The surface this nanobody covers on its target, a bacterial DUF4298 domain-containing protein, is made of helices and the short loops between them. The loops offer backbone groups for hydrogen bonding, and the helices present both charged and nonpolar side chains.

Target sequence: MKATLTIEEFPIIRDALKREMALLEAKLQLIKEEVNGFEKRFNMSSSKFIQDFEQGILGDDQAFFEWWGLVRGAIKLEEKMSKIKAVLSS

Starting nanobody: QVQLQESGGGLVQAGGSLRLSCAVSGSIFRTYNIGWYRQAPGKQREFVASIRDDGNTNYRDSVKGRFTISRDNAKNTVYLQMNSLKPEDTAVYYCNAHKMGGSITGTPEDYWGQGTQVTVSS

This is the structural model for those sequences.
Amino acid sequence: MKATLTIEEFPIIRDALKREMALLEAKLQLIKEEVNGFEKRFNMSSSKFIQDFEQGILGDDQAFFEWWGLVRGAIKLEEKMSKIKAVLSS
Amino acid sequence: QVQLQESGGGLVQAGGSLRLSCAVSGSIFRTYNIGWYRQAPGKQREFVASIRDDGNTNYRDSVKGRFTISRDNAKNTVYLQMNSLKPEDTAVYYCNAHKMGGSITGTPEDYWGQGTQVTVSS
Repeated sequence: MKATLTIEEFPIIRDALKREMALLEAKLQLIKEEVNGFEKRFNMSSSKFIQDFEQGILGDDQAFFEWWGLVRGAIKLEEKMSKIKAVLSS
Repeated sequence: QVQLQESGGGLVQAGGSLRLSCAVSGSIFRTYNIGWYRQAPGKQREFVASIRDDGNTNYRDSVKGRFTISRDNAKNTVYLQMNSLKPEDTAVYYCNAHKMGGSITGTPEDYWGQGTQVTVSS
């Protein structure tokens, strides 16, 4: 006995997940605003930064650790948002 | 389609100078950050310098004051002037182009040249 749980059958849960998604989107936007300064300062997109930094390519500027934490936080938020989005579209 | 071609490498004595060139596909030259990386045998590739379309530059600390990156927009070419060369600068130097903007968490869009050898003898 297995049924795919659909969000359409539980309006209260669907609405709660939609509100959580909006909160996560707002948090992600704040991170984007903070990383913009690093991207301009170092002439590098954050997606290239995280790849190069974690491979040891960039050296050890102290600002890189702050930037790294922000990008890692964004990755985790996007993973959570992806899971919620999948539930909402089932 | 992005194509990058490096030139200007060679053998030089310590204290000498070389100028590297990177010719970049004209249709994307303005929209990509162009930079130089280097890789010595048995070592990890490392960032050297980059230049934005507005002329803003960034340098690895170990080359600041010795290396200068510049661009000639009429020729779609980026240069790396390397002065006061040391044996530790010996490496294959790669040109890189990467697109600014886009998702902060996505896969970077970047392209590499084939590299040019720089050898600094003592």

Numbering runs sequentially along each chain, without an antibody scheme. All structures and binding effects here are computed, not measured. Each candidate is made from the template, the best design so far, and compared with it.

## Candidate 1

Q: What does N58F/P108V do in the binder's CDR2 and CDR3 loops?

A: Predicted binding is about the same, so the template stays. Binder Phe58 keeps asparagine's contact with target Phe42 and also reaches Phe64. Binder Val108 lies against target Ser47, Lys48 and Gln51, just as proline does.

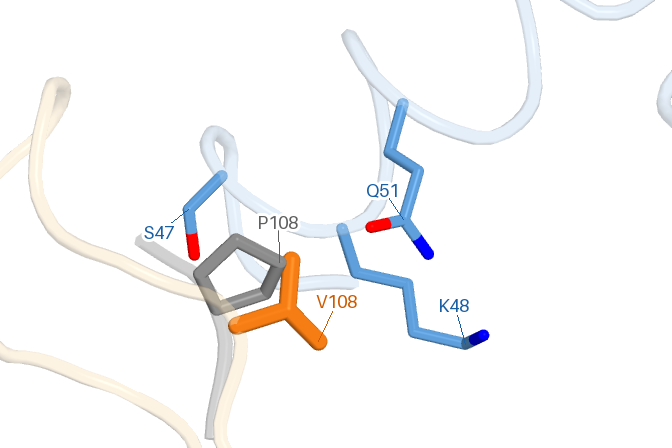
P108V, with the old side chain gray, the new one orange, and target Ser47, Lys48 and Gln51 blue. Here and below, any dashes link polar atoms that lie close in one sampled model; the text goes by what most predictions agree on, which may be fewer bonds.

## Candidate 2

Q: What follows when R52H/K99L replaces basic residues in CDR2 and CDR3?

A: The candidate is predicted to bind far worse. In the template, Arg52 hydrogen-bonds to the target's Lys40 backbone and rests against Asn43, while binder Lys99 only grazes target Ser45. The candidate cannot be placed reliably on the target, and neither substitution can be singled out.

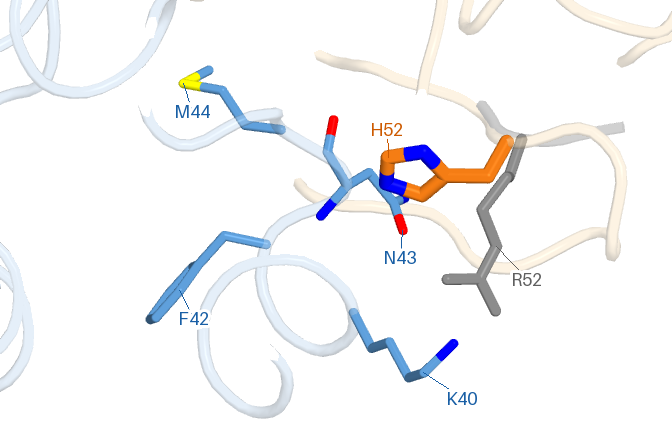
R52H overlaid on the template's pose, with target Lys40, Phe42, Asn43 and Met44.

## Candidate 3

Q: How does N58F/T107H, with new rings in CDR2 and CDR3, compare?

A: It is predicted to bind about equally well and is not kept. Binder Phe58 meets only target Phe42 this time, as asparagine does. Binder His107, like threonine, just brushes target Ser47.

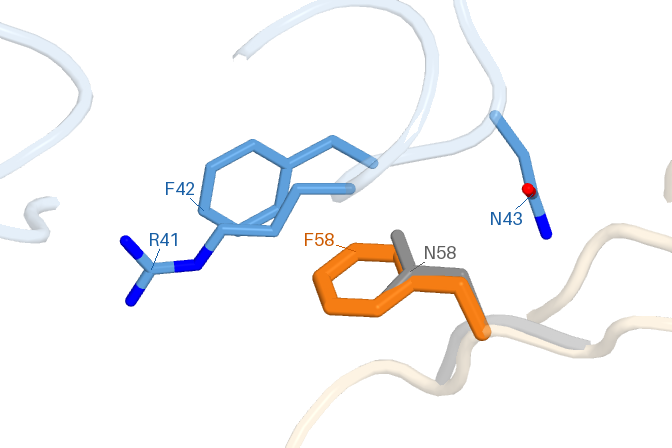
N58F beside target Arg41, Phe42 and Asn43.

## Candidate 4

Q: What about a smaller side chain in CDR2, through N58S?

A: This candidate is predicted to bind worse. Asparagine sits against target Phe42, whereas serine scarcely reaches Phe42 or Asn43. The position probably needs enough bulk to meet the aromatic ring.

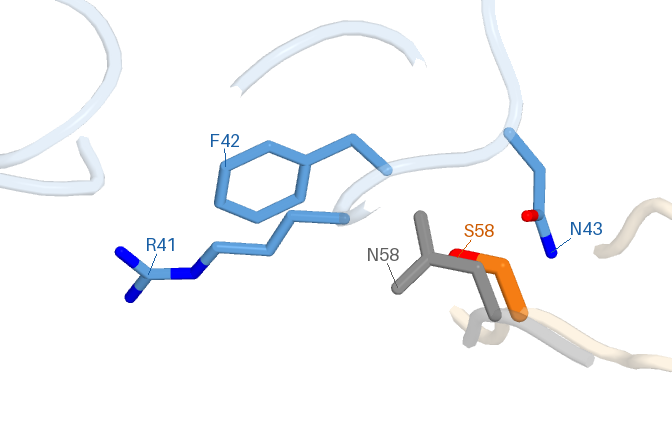
N58S near target Arg41, Phe42 and Asn43.

## Candidate 5

Q: How does S50N/P108V, in CDR2 and CDR3, fare?

A: It is predicted to bind better and becomes the template. Binder Ser50 hardly reaches the target, but Asn50 hydrogen-bonds to the backbone of target Phe42 and Asn43 and to the Asn43 side chain. Binder Val108 keeps proline's contacts, and Ile104 gains one with target Val71. An amide, both donor and acceptor, suits this loop and may explain the gain, though S50N is not tested alone.

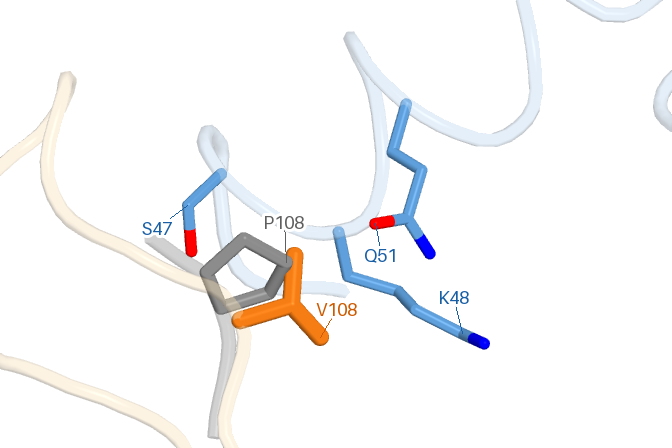
P108V with target Ser47, Lys48 and Gln51.

## Candidate 6

Q: What happens when I104N puts an amide in CDR3?

A: Predicted binding is far worse. The template's Ile104 nestles among target Lys32, Val35, Ser46, Val71 and Ala74, with a backbone hydrogen bond to Ser47. No dependable bound structure emerges with asparagine, which presumably suits this largely nonpolar patch poorly.

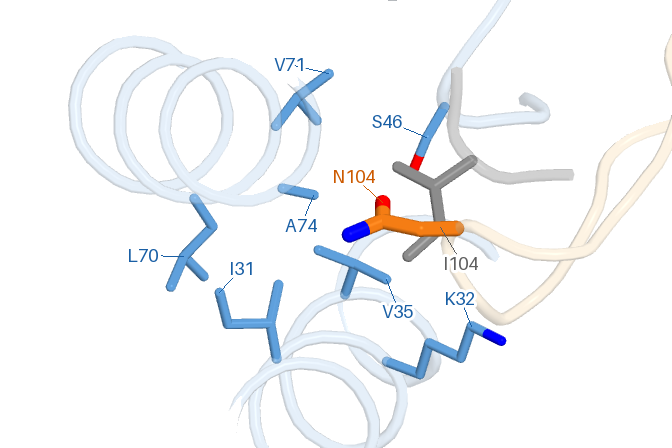
I104N overlaid on the template's pose, with target Lys32, Val35, Ser46, Val71 and Ala74.

## Candidate 7

Q: Does N33T in CDR1 make a difference?

A: The candidate is predicted to bind better, and the substitution is carried forward. Threonine, like asparagine, touches target Asn43 and hydrogen-bonds to its backbone. Binder Met100 loses contact with target Ser45, and binder Ile104 with target Lys32 and Val71. The contacts do not explain the gain.

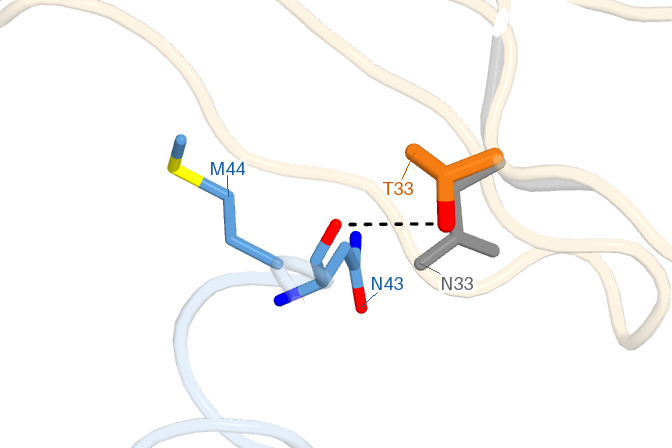
N33T beside target Asn43 and Met44.

## Candidate 8

Q: What is the effect of R52L/I104V, in CDR2 and CDR3?

A: The pair is predicted to bind worse. Binder Leu52 still touches target Asn43 but cannot make arginine's hydrogen bond to the Lys40 backbone. The shorter binder Val104 keeps target Ser46 while losing Val35 and Ala74, and binder Thr105 also loses that alanine. Either substitution could contribute.

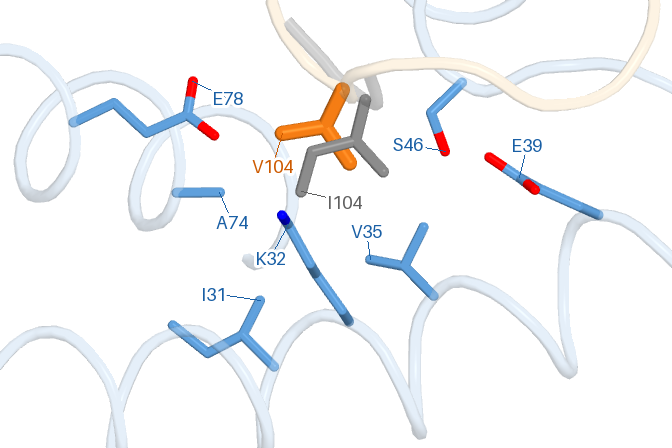
I104V among target Val35, Ser46 and Ala74.

## Candidate 9

Q: What does an aromatic ring in CDR3, T105F, do?

A: Predicted binding hardly changes, and the template stands. Phenylalanine keeps threonine's contacts with target Ala74, Ile75 and Glu78 and extends to Leu28, but gives up the hydrogen bond to Glu78. Binder Ile104 also loses target Val35 and Ala74, so gains and losses may cancel.

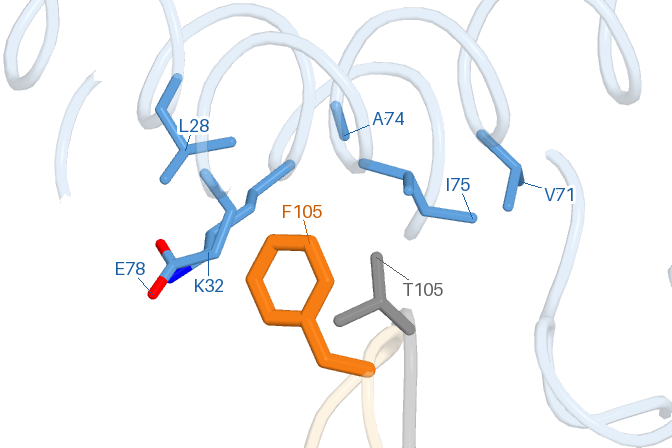
T105F with target Leu28, Ala74, Ile75 and Glu78.

## Candidate 10

Q: What comes of Y32N/N50S, which alters CDR1 and restores a starting serine in CDR2?

A: It is predicted to bind far worse. Binder Ser50 loses the hydrogen bonds to target Phe42 and Asn43, and binder Thr33 loses its own to Asn43, although binder Asn58 gains one to the Phe42 backbone. Binder position 32 has no steady contact either way. The reversal is the likelier cause, but losing tyrosine could affect CDR1's shape.

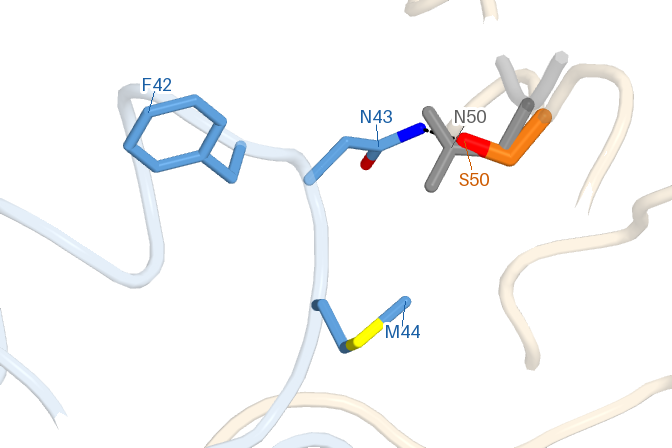
N50S near target Phe42, Asn43 and Met44.

## Candidate 11

Q: How do two familiar substitutions behave together as N58F/T105F?

A: Together they are predicted to bind better, and both enter the template. Binder Phe58 adds target Phe64 to Phe42, and binder Phe105 again trades the hydrogen bond with target Glu78 for contact with Leu28. Binder Asn56 now leans on target Asn43, while binder Ile104 loses target Val35 and Ala74. Neither substitution brings a gain in earlier candidates, so small packing benefits may be adding up.

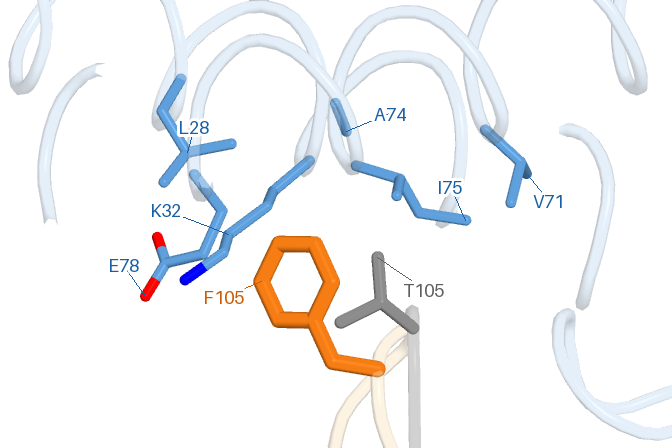
T105F among target Leu28, Ala74, Ile75 and Glu78.

## Candidate 12

Q: Where does T57I/D110S, in CDR2 and CDR3, lead?

A: Far worse binding is predicted, with no trustworthy placement on the target. In the template, Thr57 only skims target Asn43, whereas binder Asp110 forms a salt bridge with target Lys48. Losing that charge pair is a plausible cause, though this candidate does not isolate it.

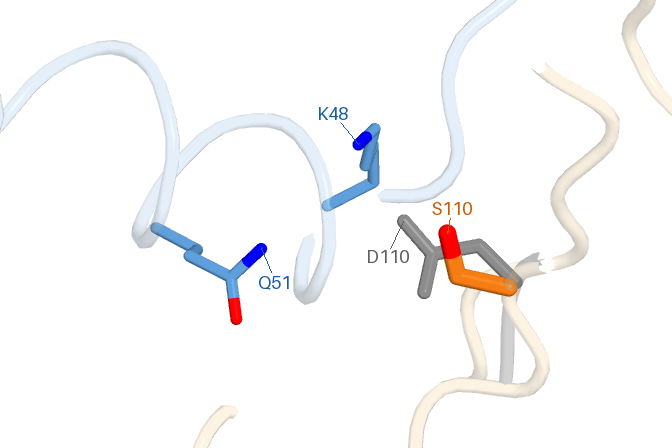
D110S overlaid on the template's pose, with target Lys48 and Gln51.

## Candidate 13

Q: And what does D110W do by itself?

A: It too is predicted to bind far worse, and its bound position is uncertain. Tryptophan cannot replace the salt bridge to target Lys48, and its bulk may add crowding. With the serine result, this suggests that the negative charge matters.

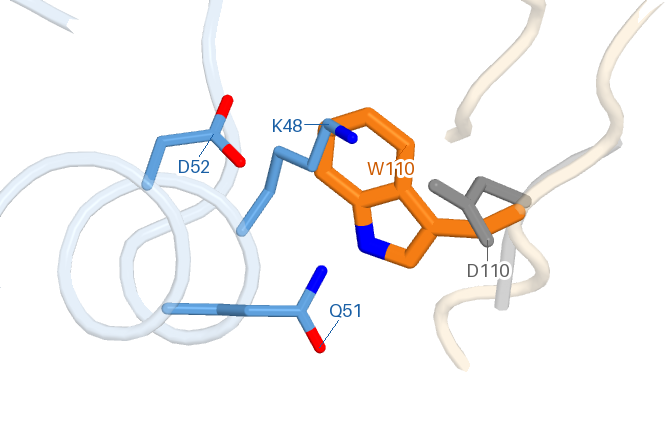
D110W overlaid on the template's pose, with target Lys48, Gln51 and Asp52.

## Candidate 14

Q: How does the shorter, neutral side chain of R52N do in CDR2?

A: Predicted binding stays level, so arginine remains. Asparagine still touches and hydrogen-bonds to target Asn43 but no longer reaches Lys40. Binder Met100 regains target Ser45, and binder Arg60 loses its bond to the target's Ile57 backbone. Arginine's charge therefore seems dispensable in this template.

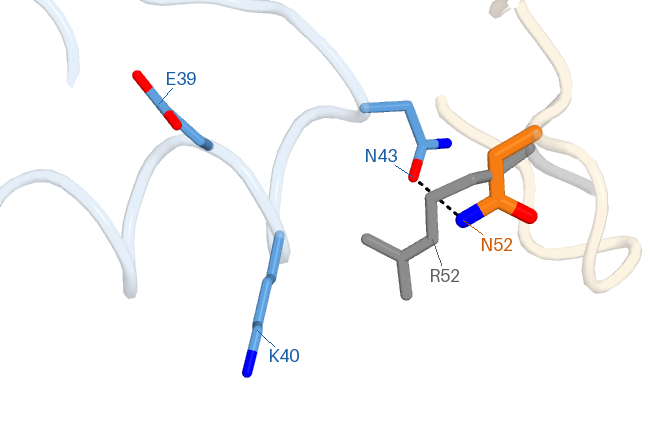
R52N beside target Glu39, Lys40 and Asn43.

## Candidate 15

Q: What results from reshaping CDR3 with H98W/F105I?

A: The candidate is predicted to bind worse. Binder Trp98 keeps target Met44 and Lys48 but hydrogen-bonds to the backbone of Asn43 instead of Ser45. Binder Ile105 loses target Leu28 and Ala74. Despite some new contacts elsewhere, binder Thr33, Asn50 and Asn56 lose bonds to the target's backbone. Disturbed hydrogen bonding or reduced packing could be responsible.

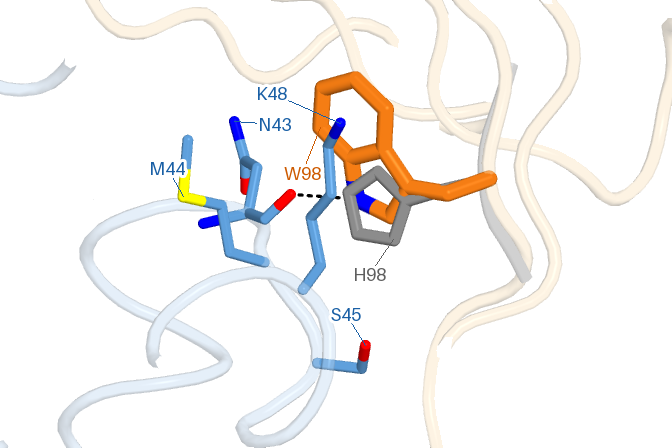
H98W with target Asn43, Met44, Ser45 and Lys48.

## Candidate 16

Q: Does T57Y in CDR2 change anything?

A: The candidate is predicted to bind much like the template and is set aside. Tyrosine, like threonine, makes only glancing contact with target Asn43, and binder Asn56 stops packing against that residue. The ring apparently finds nothing to hold.

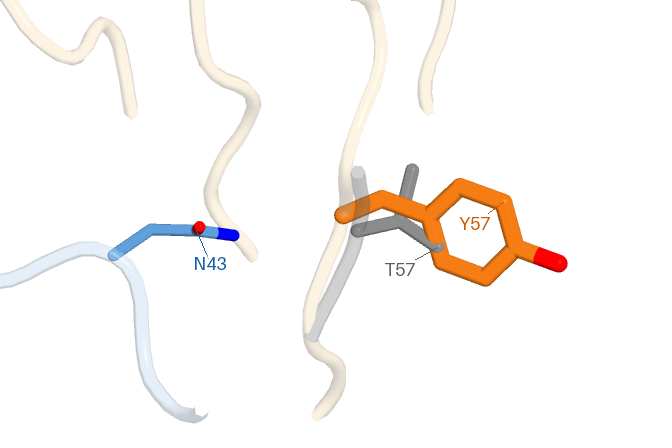
T57Y near target Asn43.

## Candidate 17

Q: What if N50Q/V108I adds a carbon to side chains in both CDR2 and CDR3?

A: Predicted binding becomes far worse, and no reliable complex is obtained. Glutamine may overshoot the hydrogen bonds that binder Asn50 makes with target Phe42 and Asn43. Alternatively, isoleucine may crowd valine's place against target Ser47, Lys48 and Gln51.

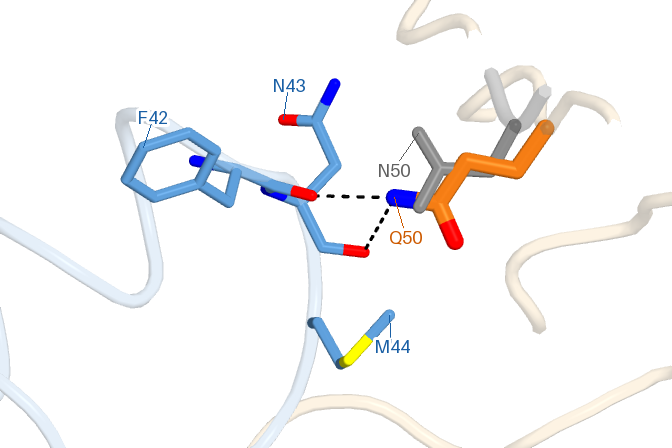
N50Q overlaid on the template's pose, with target Phe42, Asn43 and Met44.

## Candidate 18

Q: How does T33S/T107D, in CDR1 and CDR3, turn out?

A: No real change in binding is predicted, and neither substitution is kept. Binder Ser33 retains the hydrogen bond to the target's Asn43 backbone without threonine's packing. Binder Asp107 stays at the fringe of target Ser47, and binder Asn56 gains a bond to the target's Arg41 backbone.

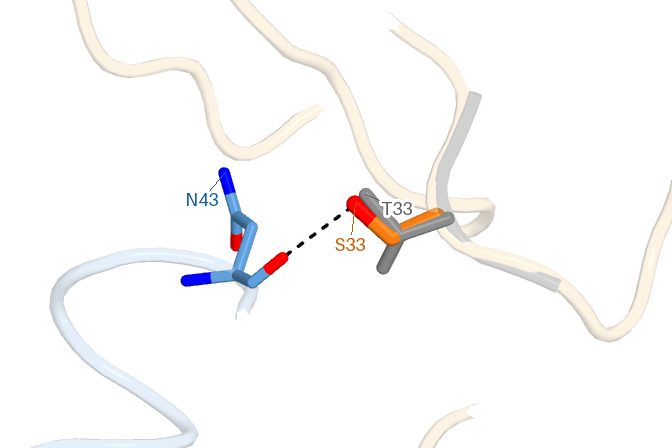
T33S beside target Asn43.

## Candidate 19

Q: What happens when F58M swaps a CDR2 ring for a flexible chain?

A: It is predicted to bind about as well, leaving the template unchanged. Methionine covers target Phe42 and Phe64 as phenylalanine does, though binder Asn50 loses its bond to the target's Asn43 backbone. Nonpolar reach seems to matter more here than aromaticity.

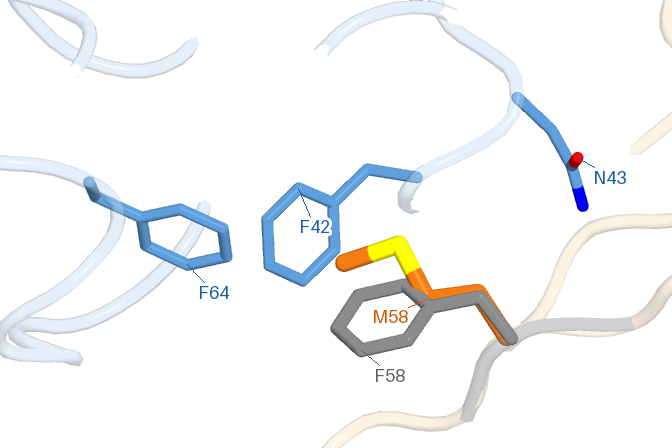
F58M with target Phe42, Asn43 and Phe64.

## The resulting design

The best design overall is candidate 11, which carries N33T/S50N/N58F/T105F/P108V and is predicted to bind far better than the starting nanobody.

Final sequence: QVQLQESGGGLVQAGGSLRLSCAVSGSIFRTYTIGWYRQAPGKQREFVANIRDDGNTFYRDSVKGRFTISRDNAKNTVYLQMNSLKPEDTAVYYCNAHKMGGSIFGTVEDYWGQGTQVTVSS

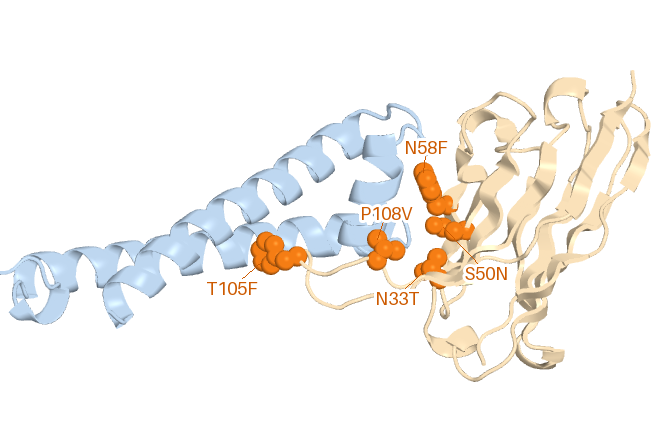
The whole final complex, with the target pale blue, the binder pale orange and side chains that differ from the start as orange spheres.

The predictions favor a binder that surrounds target Asn43 and the nearby backbone with hydrogen-bonding groups: asparagine at binder position 50, threonine or serine at 33, and arginine or asparagine at 52, supported by Asn56 and His98. They also favor binder Asp110 opposite target Lys48.

Around this polar center, they favor nonpolar packing. Phenylalanine or methionine at binder position 58 meets target Phe42 and Phe64, in combination with binder Phe105 against target Leu28, Ala74 and Ile75. Binder Ile104 and Val108 accompany them. The binder's framework residues Tyr37, Gln44, Phe47 and Arg60 engage the target stretch from Asp52 to Leu58, but no candidate tests them.

Binder positions 57 and 107 appear to offer little. The substitutions to avoid, by these predictions, are serine at 58, asparagine at 104 and those that remove the charge at 110. Shortening or lengthening Asn50 also looks risky, though both are tried only alongside another substitution.